# A nanobody against a YafQ family toxin

The target is a YafQ family toxin from a type II toxin-antitoxin system of Gammaproteobacteria. The binding site lies mostly on its helices, with contributions from strands and the N-terminus.

Target sequence: MRTIERSSAFKKDWKRVLANPRHKQIESQLVPVLERLVQDLHLEDSLRDHGLVGNWNGYRECHIKPDLLLIYSVQIDGVLRLARIGSHSELF

Starting nanobody: QVQLVESGGGLVQAGGSLRLSCAASRRLYLIDVMAWFRQAPGKEREFVAKISLDDDSTTYGDSVKGRFTISRDKGKNTVYLQMDSLKPEDTAVYYCAAARVYPGGNRAGGYDYWGQGTQVTVSS

Backbone model:
């Protein structure tokens, strides 16, 4: 099982997501994804999980909701690093 | 949603010790802070201690500093409050609380999830 670390940017993103009424059920949508990621399990195809390039090389993105993205990295040292969470326009 | 259940309360003589436990219903993903509060009859909930789940840094209320220690077991979703040198003034219901976002202060309003409480009674 991997240890989760959250970037400072993720913590700011998370505060914004929690304040948004559109996301009041976010924990029930995000926690199952994190449970799979910490166990190195495959994500459901509906999450459209894929690798990122360029400035995000080494990171992955999945769609917790159609316009709510999780950017994360599975690191060799056993850490699952949560980098960002938000809409495409908020993160890019 | 996370459910919190406190245990370890009871009756103890002044000068004694107790250890409270707070068990969470699932792993504490996305929880920034776990804390203990207490409430004596007719009083508002008082901040006791908090621990950051990111770096294990701790903060204590002035009335318990040096006597109480908050800690956690990363493997068990459990937070502890070791209470030493207990005084009759420590008599209260003790509550475990969790915050999804690090609260700016030590007020109860910054916490999202609460346990049912466990009674601690310190006899003189």
């Amino acid at each position: 099982m991997r240890t989760i670390e959250r970037s400072s940017a993720f913590k700011k993103d998370w505060k914004r997501v929690l304040a948004n009424p559109r996301h009041k059920q976010i924990e029930s949508q995000l926690v199952p994804v994190l449970e799979r990621l910490v166990q190195d399990l495959h994500l459901e195809d509906s999450l459209r999980d894929h690798g990122l390039v360029g400035n995000w090389n080494g990171y992955r993105e999945c769609h917790i909701k159609p316009d709510l993205l999780l950017i994360y990295s599975v690191q060799i040292d056993g850490v699952l690093r949560l980098a960002r969470i938000g809409s495409h326009s908020e993160l890019f | 949603q996370v459910q919190l259940v406190e245990s370890g309360g009871g009756l103890v003589q002044a000068g004694g010790s107790l250890r409270l436990s707070c068990a969470a219903s699932r792993r504490l993903y996305l929880i920034d802070v776990m804390a203990w509060f207490r409430q004596a009859p007719g009083k508002e909930r008082e901040f006791v201690a908090k621990i950051s789940l990111d770096d294990d840094s701790t903060t204590y209320g002035d009335s318990v500093k040096g006597r109480f220690t908050i800690s956690r077991d990363k493997g068990k979703n459990t937070v502890y409050l070791q209470m030493d040198s207990l005084k009759p003034e420590d008599t209260a219901v003790y509550y475990c609380a969790a915050a999804r976002v690090y609260p700016g202060g030590n007020r109860a309003g910054g916490y999202d999830y609460w346990g049912q409480g466990t009674q601690v009674t310190v006899s003189s």

The site combines a hydrophobic surface (M1, I4, F10, W14, L18, L30, V31, L34, V38, L82) with basic residues (R6, K11, K15) and acidic ones (E27, E35). Numbering is sequential along each chain, not by an antibody scheme.

All complexes here are computer models, and all outcomes are predictions drawn from them rather than measurements. Mutations are always in the nanobody, and each variant is compared with its parent, the best design up to that point.

## CDR1 and CDR3 along the helices

Problem: What happens when R26L+R100K changes arginines in CDR1 and CDR3?

Solution: Predicted affinity decreases. R26 forms a salt bridge with target E27 and rests on target V31, whereas leucine makes no lasting contact. K100 keeps the bridge that R100 makes to target E27 but loses target L18. Either loss could be responsible.

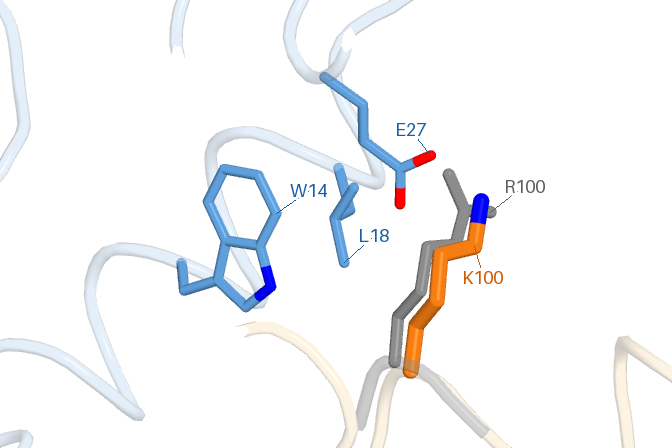
R100K near target W14, L18 and E27, with the old side chain in gray, the new one in orange and target residues in blue. In every panel, a dashed line is a polar contact in that particular model; the text follows the consensus of the predictions, so the two can differ.

Problem: How does L30R+Y113N, also in CDR1 and CDR3, fare?

Solution: It is predicted to bind far worse, and no reliable complex emerges. In the parent, binder L30 nestles among target F10, W14, L30 and L34, while Y113 hydrogen-bonds to target E27. Burying a charge in that hydrophobic pocket is probably costly, though Y113N may contribute.

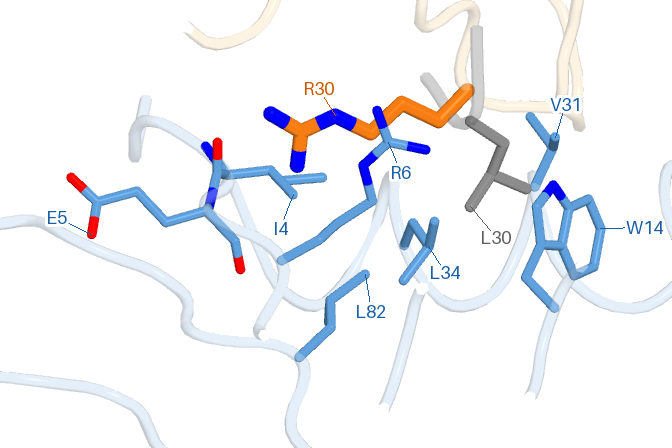
L30R laid onto the parent's pose, with target R6, W14, V31 and L34 among the residues drawn.

Problem: What does Y29H+D32E do in CDR1?

Solution: The modelled interaction gets weaker. Y29 lies across target I4, V31, L34, E35 and V38 and hydrogen-bonds to E35; histidine loses that bond and the V31 contact. D32 forms a salt bridge with target R6, but the longer glutamate only grazes target R6 and K11, suggesting that reach matters as well as charge. Binder I31 and R100 gain backbone hydrogen bonds to target R6 and W14, respectively, while R26 and R100 lose their bridges to target E27.

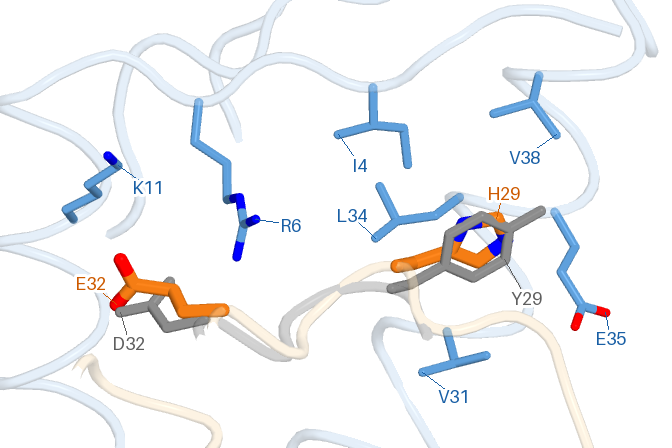
Y29H+D32E with target I4, R6, K11, V31, L34, E35 and V38.

Problem: What if Y29F removes just the tyrosine hydroxyl?

Solution: Predicted affinity is about the same, and the parent stays. Phenylalanine gives up the hydrogen bond to target E35 and the contact with V31, yet still covers target I4, L34, E35 and V38. The ring seems to matter more than its hydroxyl.

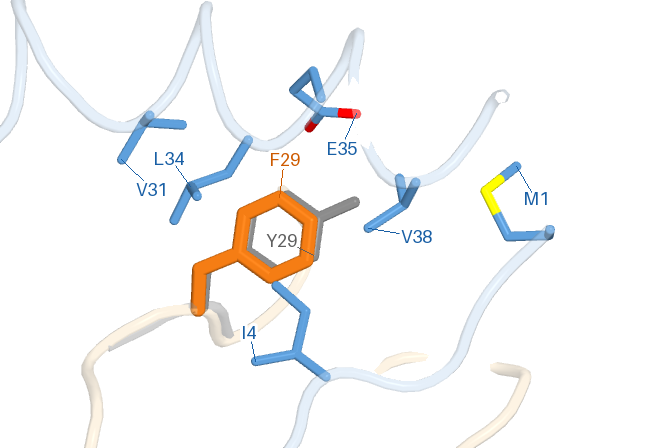
Y29F beside target M1, I4, V31, L34, E35 and V38.

Problem: What is the effect of Y29I+R100Y?

Solution: The pair is predicted to impair binding. Isoleucine still touches target I4, L34 and E35, but loses V31, V38 and the hydrogen bond. Y100 lies against target L18 and E27 without arginine's salt bridge. Less hydrophobic coverage and a lost charge pair are both plausible causes.

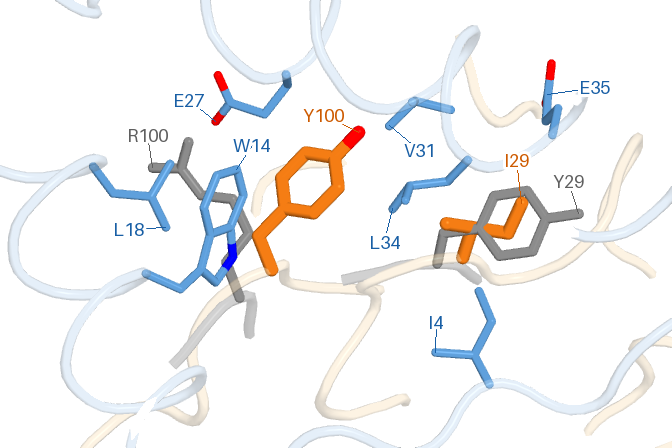
Y29I+R100Y with target I4, W14, L18, E27, V31, L34 and E35.

Problem: How does CDR1 respond to Y29W+I31Y?

Solution: Predicted affinity increases, and this variant becomes the parent. Tryptophan covers target I4, L34, E35 and V38, as phenylalanine does. Whereas I31 only brushes target R6, Y31 leans on target E27 and hydrogen-bonds to it. Y113 loses its own bond to that glutamate, and binder L30 gains a backbone hydrogen bond to target W14. The broader ring and the added hydroxyl may both help, but their effects are not separated.

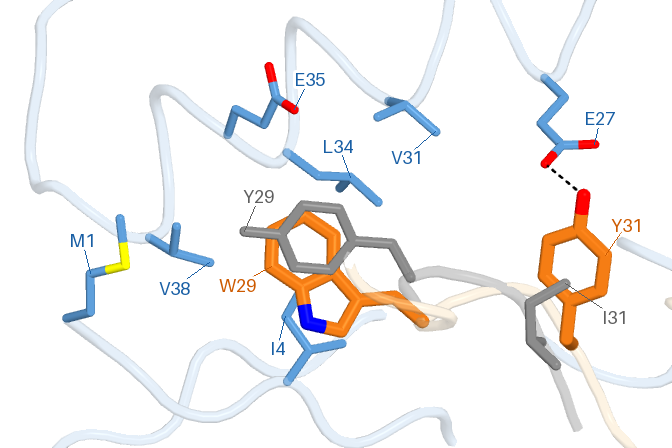
Y29W+I31Y with target M1, I4, E27, V31, L34, E35 and V38.

## The CDR1 rings and the CDR2 aspartate

Problem: What follows from placing a positive charge in CDR1 with Y31R?

Solution: Predicted affinity is far lower, with no dependable placement of the nanobody. The parent's Y31 offers target E27 both a ring and a hydroxyl. Arginine complements the glutamate's charge, but apparently cannot replace that fit.

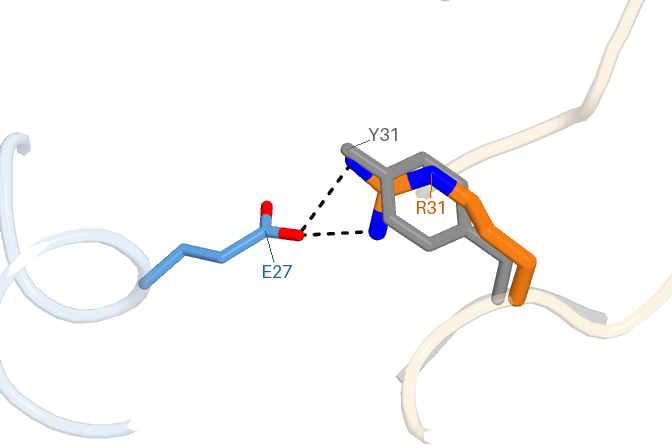
Y31R near target E27.

Problem: And what does W29R do nearby?

Solution: It is predicted to impair binding severely, again leaving the pose uncertain. Although target E35 could pair with arginine, the other residues under W29, target I4, L34 and V38, are hydrophobic. They probably suit a ring much better than a flexible, charged chain.

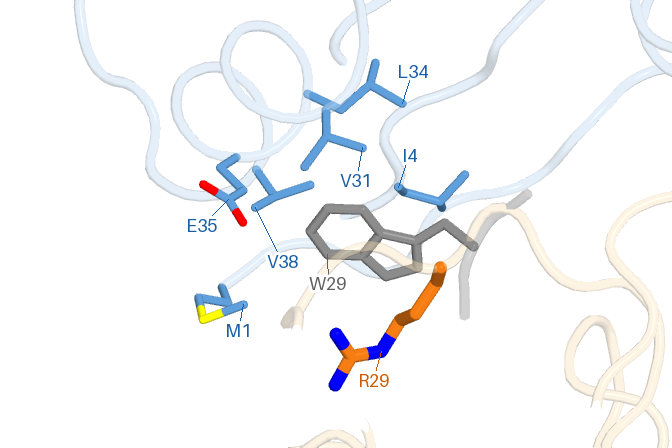
W29R with target M1, I4, V31, L34, E35 and V38.

Problem: What comes of W29Y+D54G, spanning CDR1 and CDR2?

Solution: The modelled interaction gets much weaker, and the complex cannot be placed reliably. Glycine removes the carboxylate through which D54 bridges target R6 and K11. Tyrosine fits position 29 in the starting design, so D54G is the likelier cause, though this variant does not isolate it.

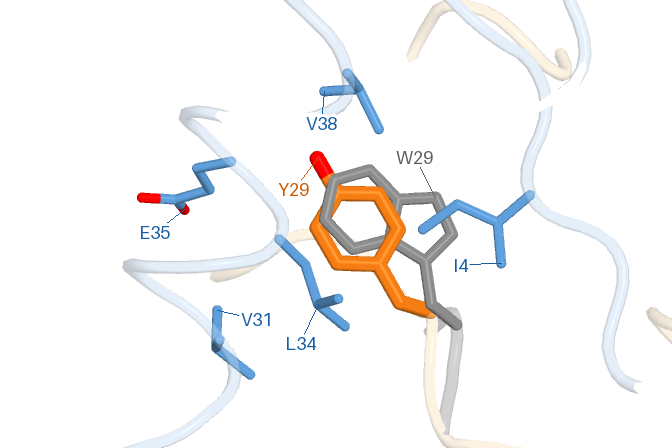
W29Y with target I4, V31, L34, E35 and V38.

Problem: What if D54R reverses the charge at that CDR2 position?

Solution: The variant is predicted to bind far worse. The salt bridges to target R6 and K11 vanish, and the arginine sits close to the like charge of K11. Y113 regains its hydrogen bond to target E27, but attraction turned into repulsion probably outweighs it.

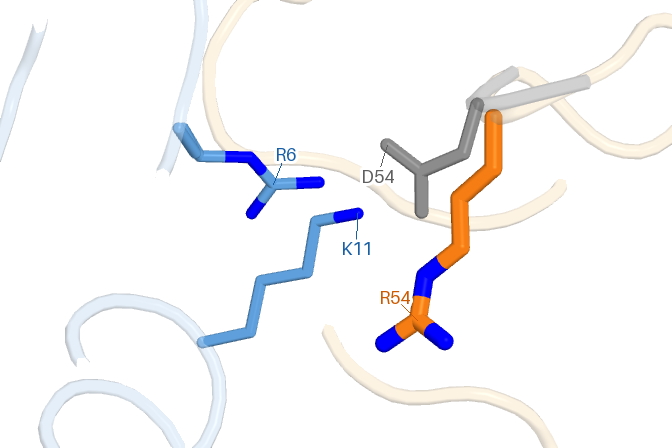
D54R beside target R6 and K11.

## Around target E27, K15 and R6

Problem: How does R26F+V101D, in CDR1 and CDR3, compare with the parent?

Solution: Predicted affinity is lower. R26 lies against target E27 and forms a salt bridge with it, while phenylalanine finds no stable partner. D101 touches target K15 as valine does, without forming a salt bridge. Binder R27 gains a bridge to target E35, which apparently does not compensate. As with R26L, a second mutation leaves the cause open.

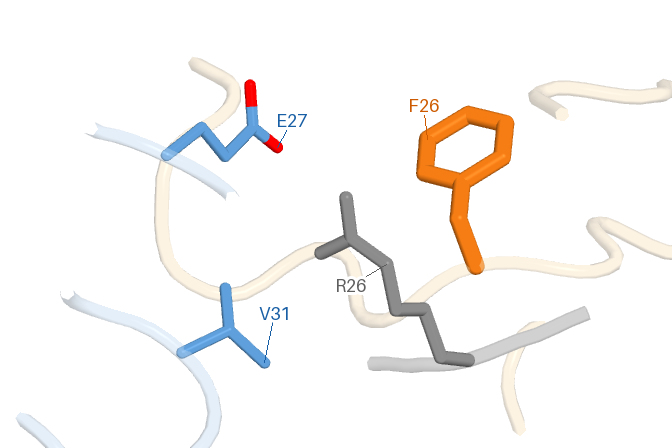
R26F near target E27 and V31.

Problem: What happens with Y31R+V101T?

Solution: Predicted affinity decreases sharply. Here R31 does form a salt bridge with target E27, replacing tyrosine's contacts, but R26 loses its own. Binder L30 now touches target E27, giving up target L34 and its backbone bond to W14. T101 only skims target K15 and L18, where valine sits against K15. Y31R alone causes a large drop, so it may account for this one.

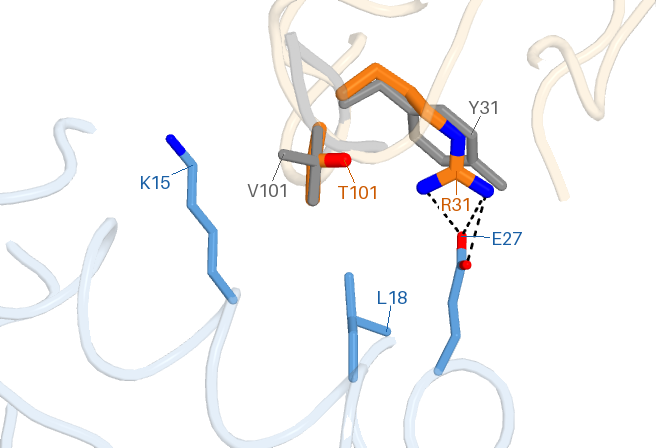
Y31R+V101T with target K15, L18 and E27.

Problem: What does D54Y+R100S do across CDR2 and CDR3?

Solution: The modelled interaction gets far weaker. Y54 makes no lasting contact in place of the bridges to target R6 and K11. S100 loses target L18 and E27 and instead makes a backbone hydrogen bond to target R6. Binder V2, R26 and L30 find new partners, while R26 loses its bridge to target E27 and binder L30 its contacts with target W14's hydrogen-bonding group and L34. This suggests that the nanobody shifts without these charge pairs.

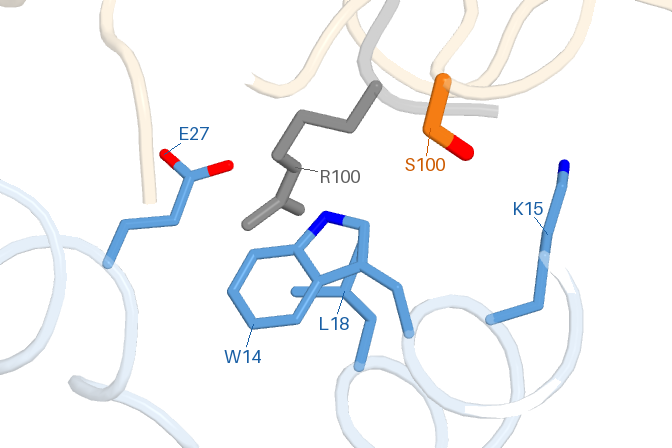
R100S with target W14, K15, L18 and E27.

Problem: How does the CDR1 mutation D32P fare?

Solution: It is predicted to bind worse. Proline cannot keep aspartate's salt bridge and scarcely reaches target R6. Binder L30 loses target F10 and its backbone bond to W14, and R26 loses its bridge to target E27, although R100 and Y113 gain hydrogen bonds to target W14 and E27, respectively. Proline's rigid backbone may reshape the loop as well as remove a charge.

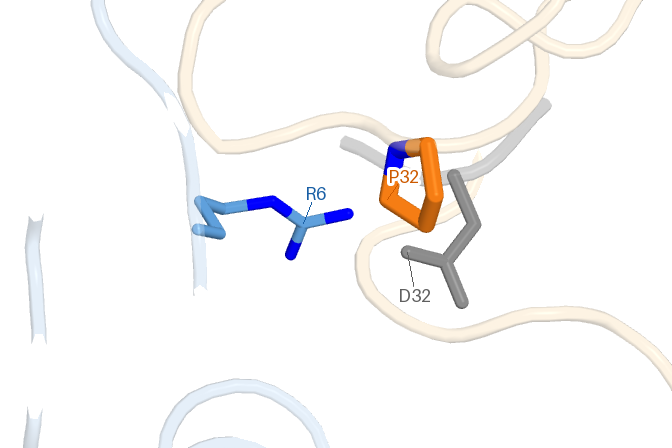
D32P beside target R6.

## The periphery of CDR2 and CDR3

Problem: What is the effect of S52D in CDR2?

Solution: It is predicted to improve binding and is carried forward. Neither serine nor aspartate touches the target consistently, so contacts do not explain the gain. Longer-range attraction to the target's basic residues is one possibility.

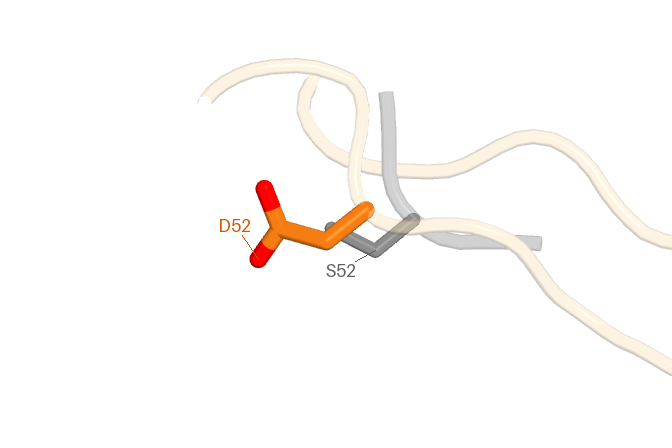
S52D, with no target residue close enough to be drawn.

Problem: What about D56G+Y102E, in CDR2 and CDR3?

Solution: Predicted affinity is higher, and both mutations join the parent. Neither position makes lasting target contact before or after. R100 gains a salt bridge to target E27, one also seen in earlier designs. An indirect effect on the loops is possible, but neither mutation can be credited alone.

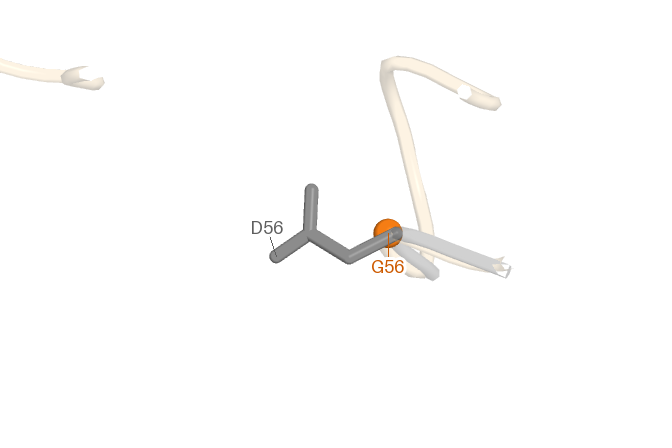
D56G, with no target residue near enough to appear.

## The pocket beside target W14

Problem: What does L30F do in the nanobody's CDR1?

Solution: Predicted affinity is much lower. Phenylalanine keeps the backbone hydrogen bond to target W14 and still touches target W14, L30 and L34, but trades target F10 for V31. The larger, rigid ring probably cannot settle into the pocket as leucine does.

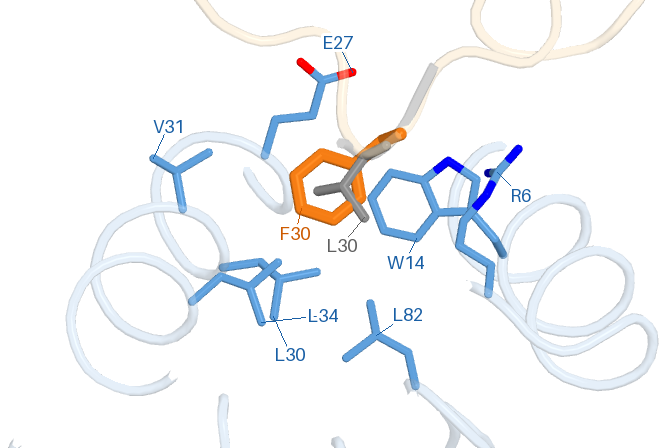
L30F with target R6, W14, E27, L30, V31, L34 and L82.

## What this target wants

The best design carries Y29W+I31Y+S52D+D56G+Y102E. It is predicted to bind far better than the starting nanobody, and its modelled interface is confident.

Final nanobody: QVQLVESGGGLVQAGGSLRLSCAASRRLWLYDVMAWFRQAPGKEREFVAKIDLDDGSTTYGDSVKGRFTISRDKGKNTVYLQMDSLKPEDTAVYYCAAARVEPGGNRAGGYDYWGQGTQVTVSS

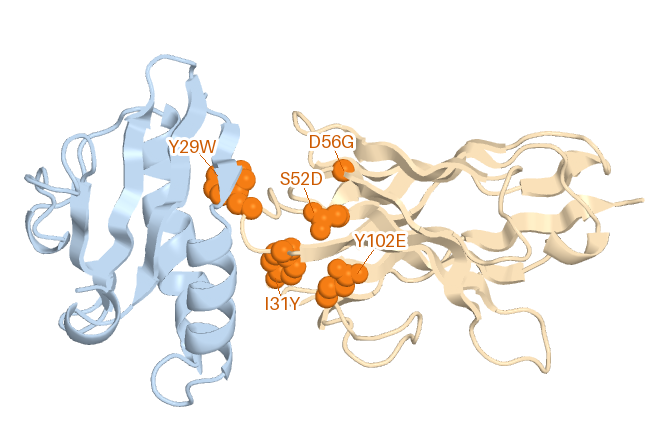
The final complex, with the target in pale blue, the binder in pale orange and side chains that differ from the start as orange spheres.

The predictions favor an interface carried mainly by CDR1. Binder position 30 suits leucine, in the pocket of target F10, W14, L30 and L34. Position 29 suits a hydrophobic aromatic ring over target I4, L34 and V38, and position 31 a tyrosine against target E27.

Around this core, the models favor aspartate at binder 32 for target R6, and at 54 for target R6 and K11. The best design also keeps R26 and R100 paired with target E27, and V101 against target K15, though these are only tested in combinations. D52 and the G56 and E102 pair help without direct contact.

The predictions argue against arginine at binder 29 or 31, phenylalanine and probably arginine at 30, proline at 32, and removing or reversing the negative charge at 54. A nearby opposite charge is not enough: the side chain also has to fit.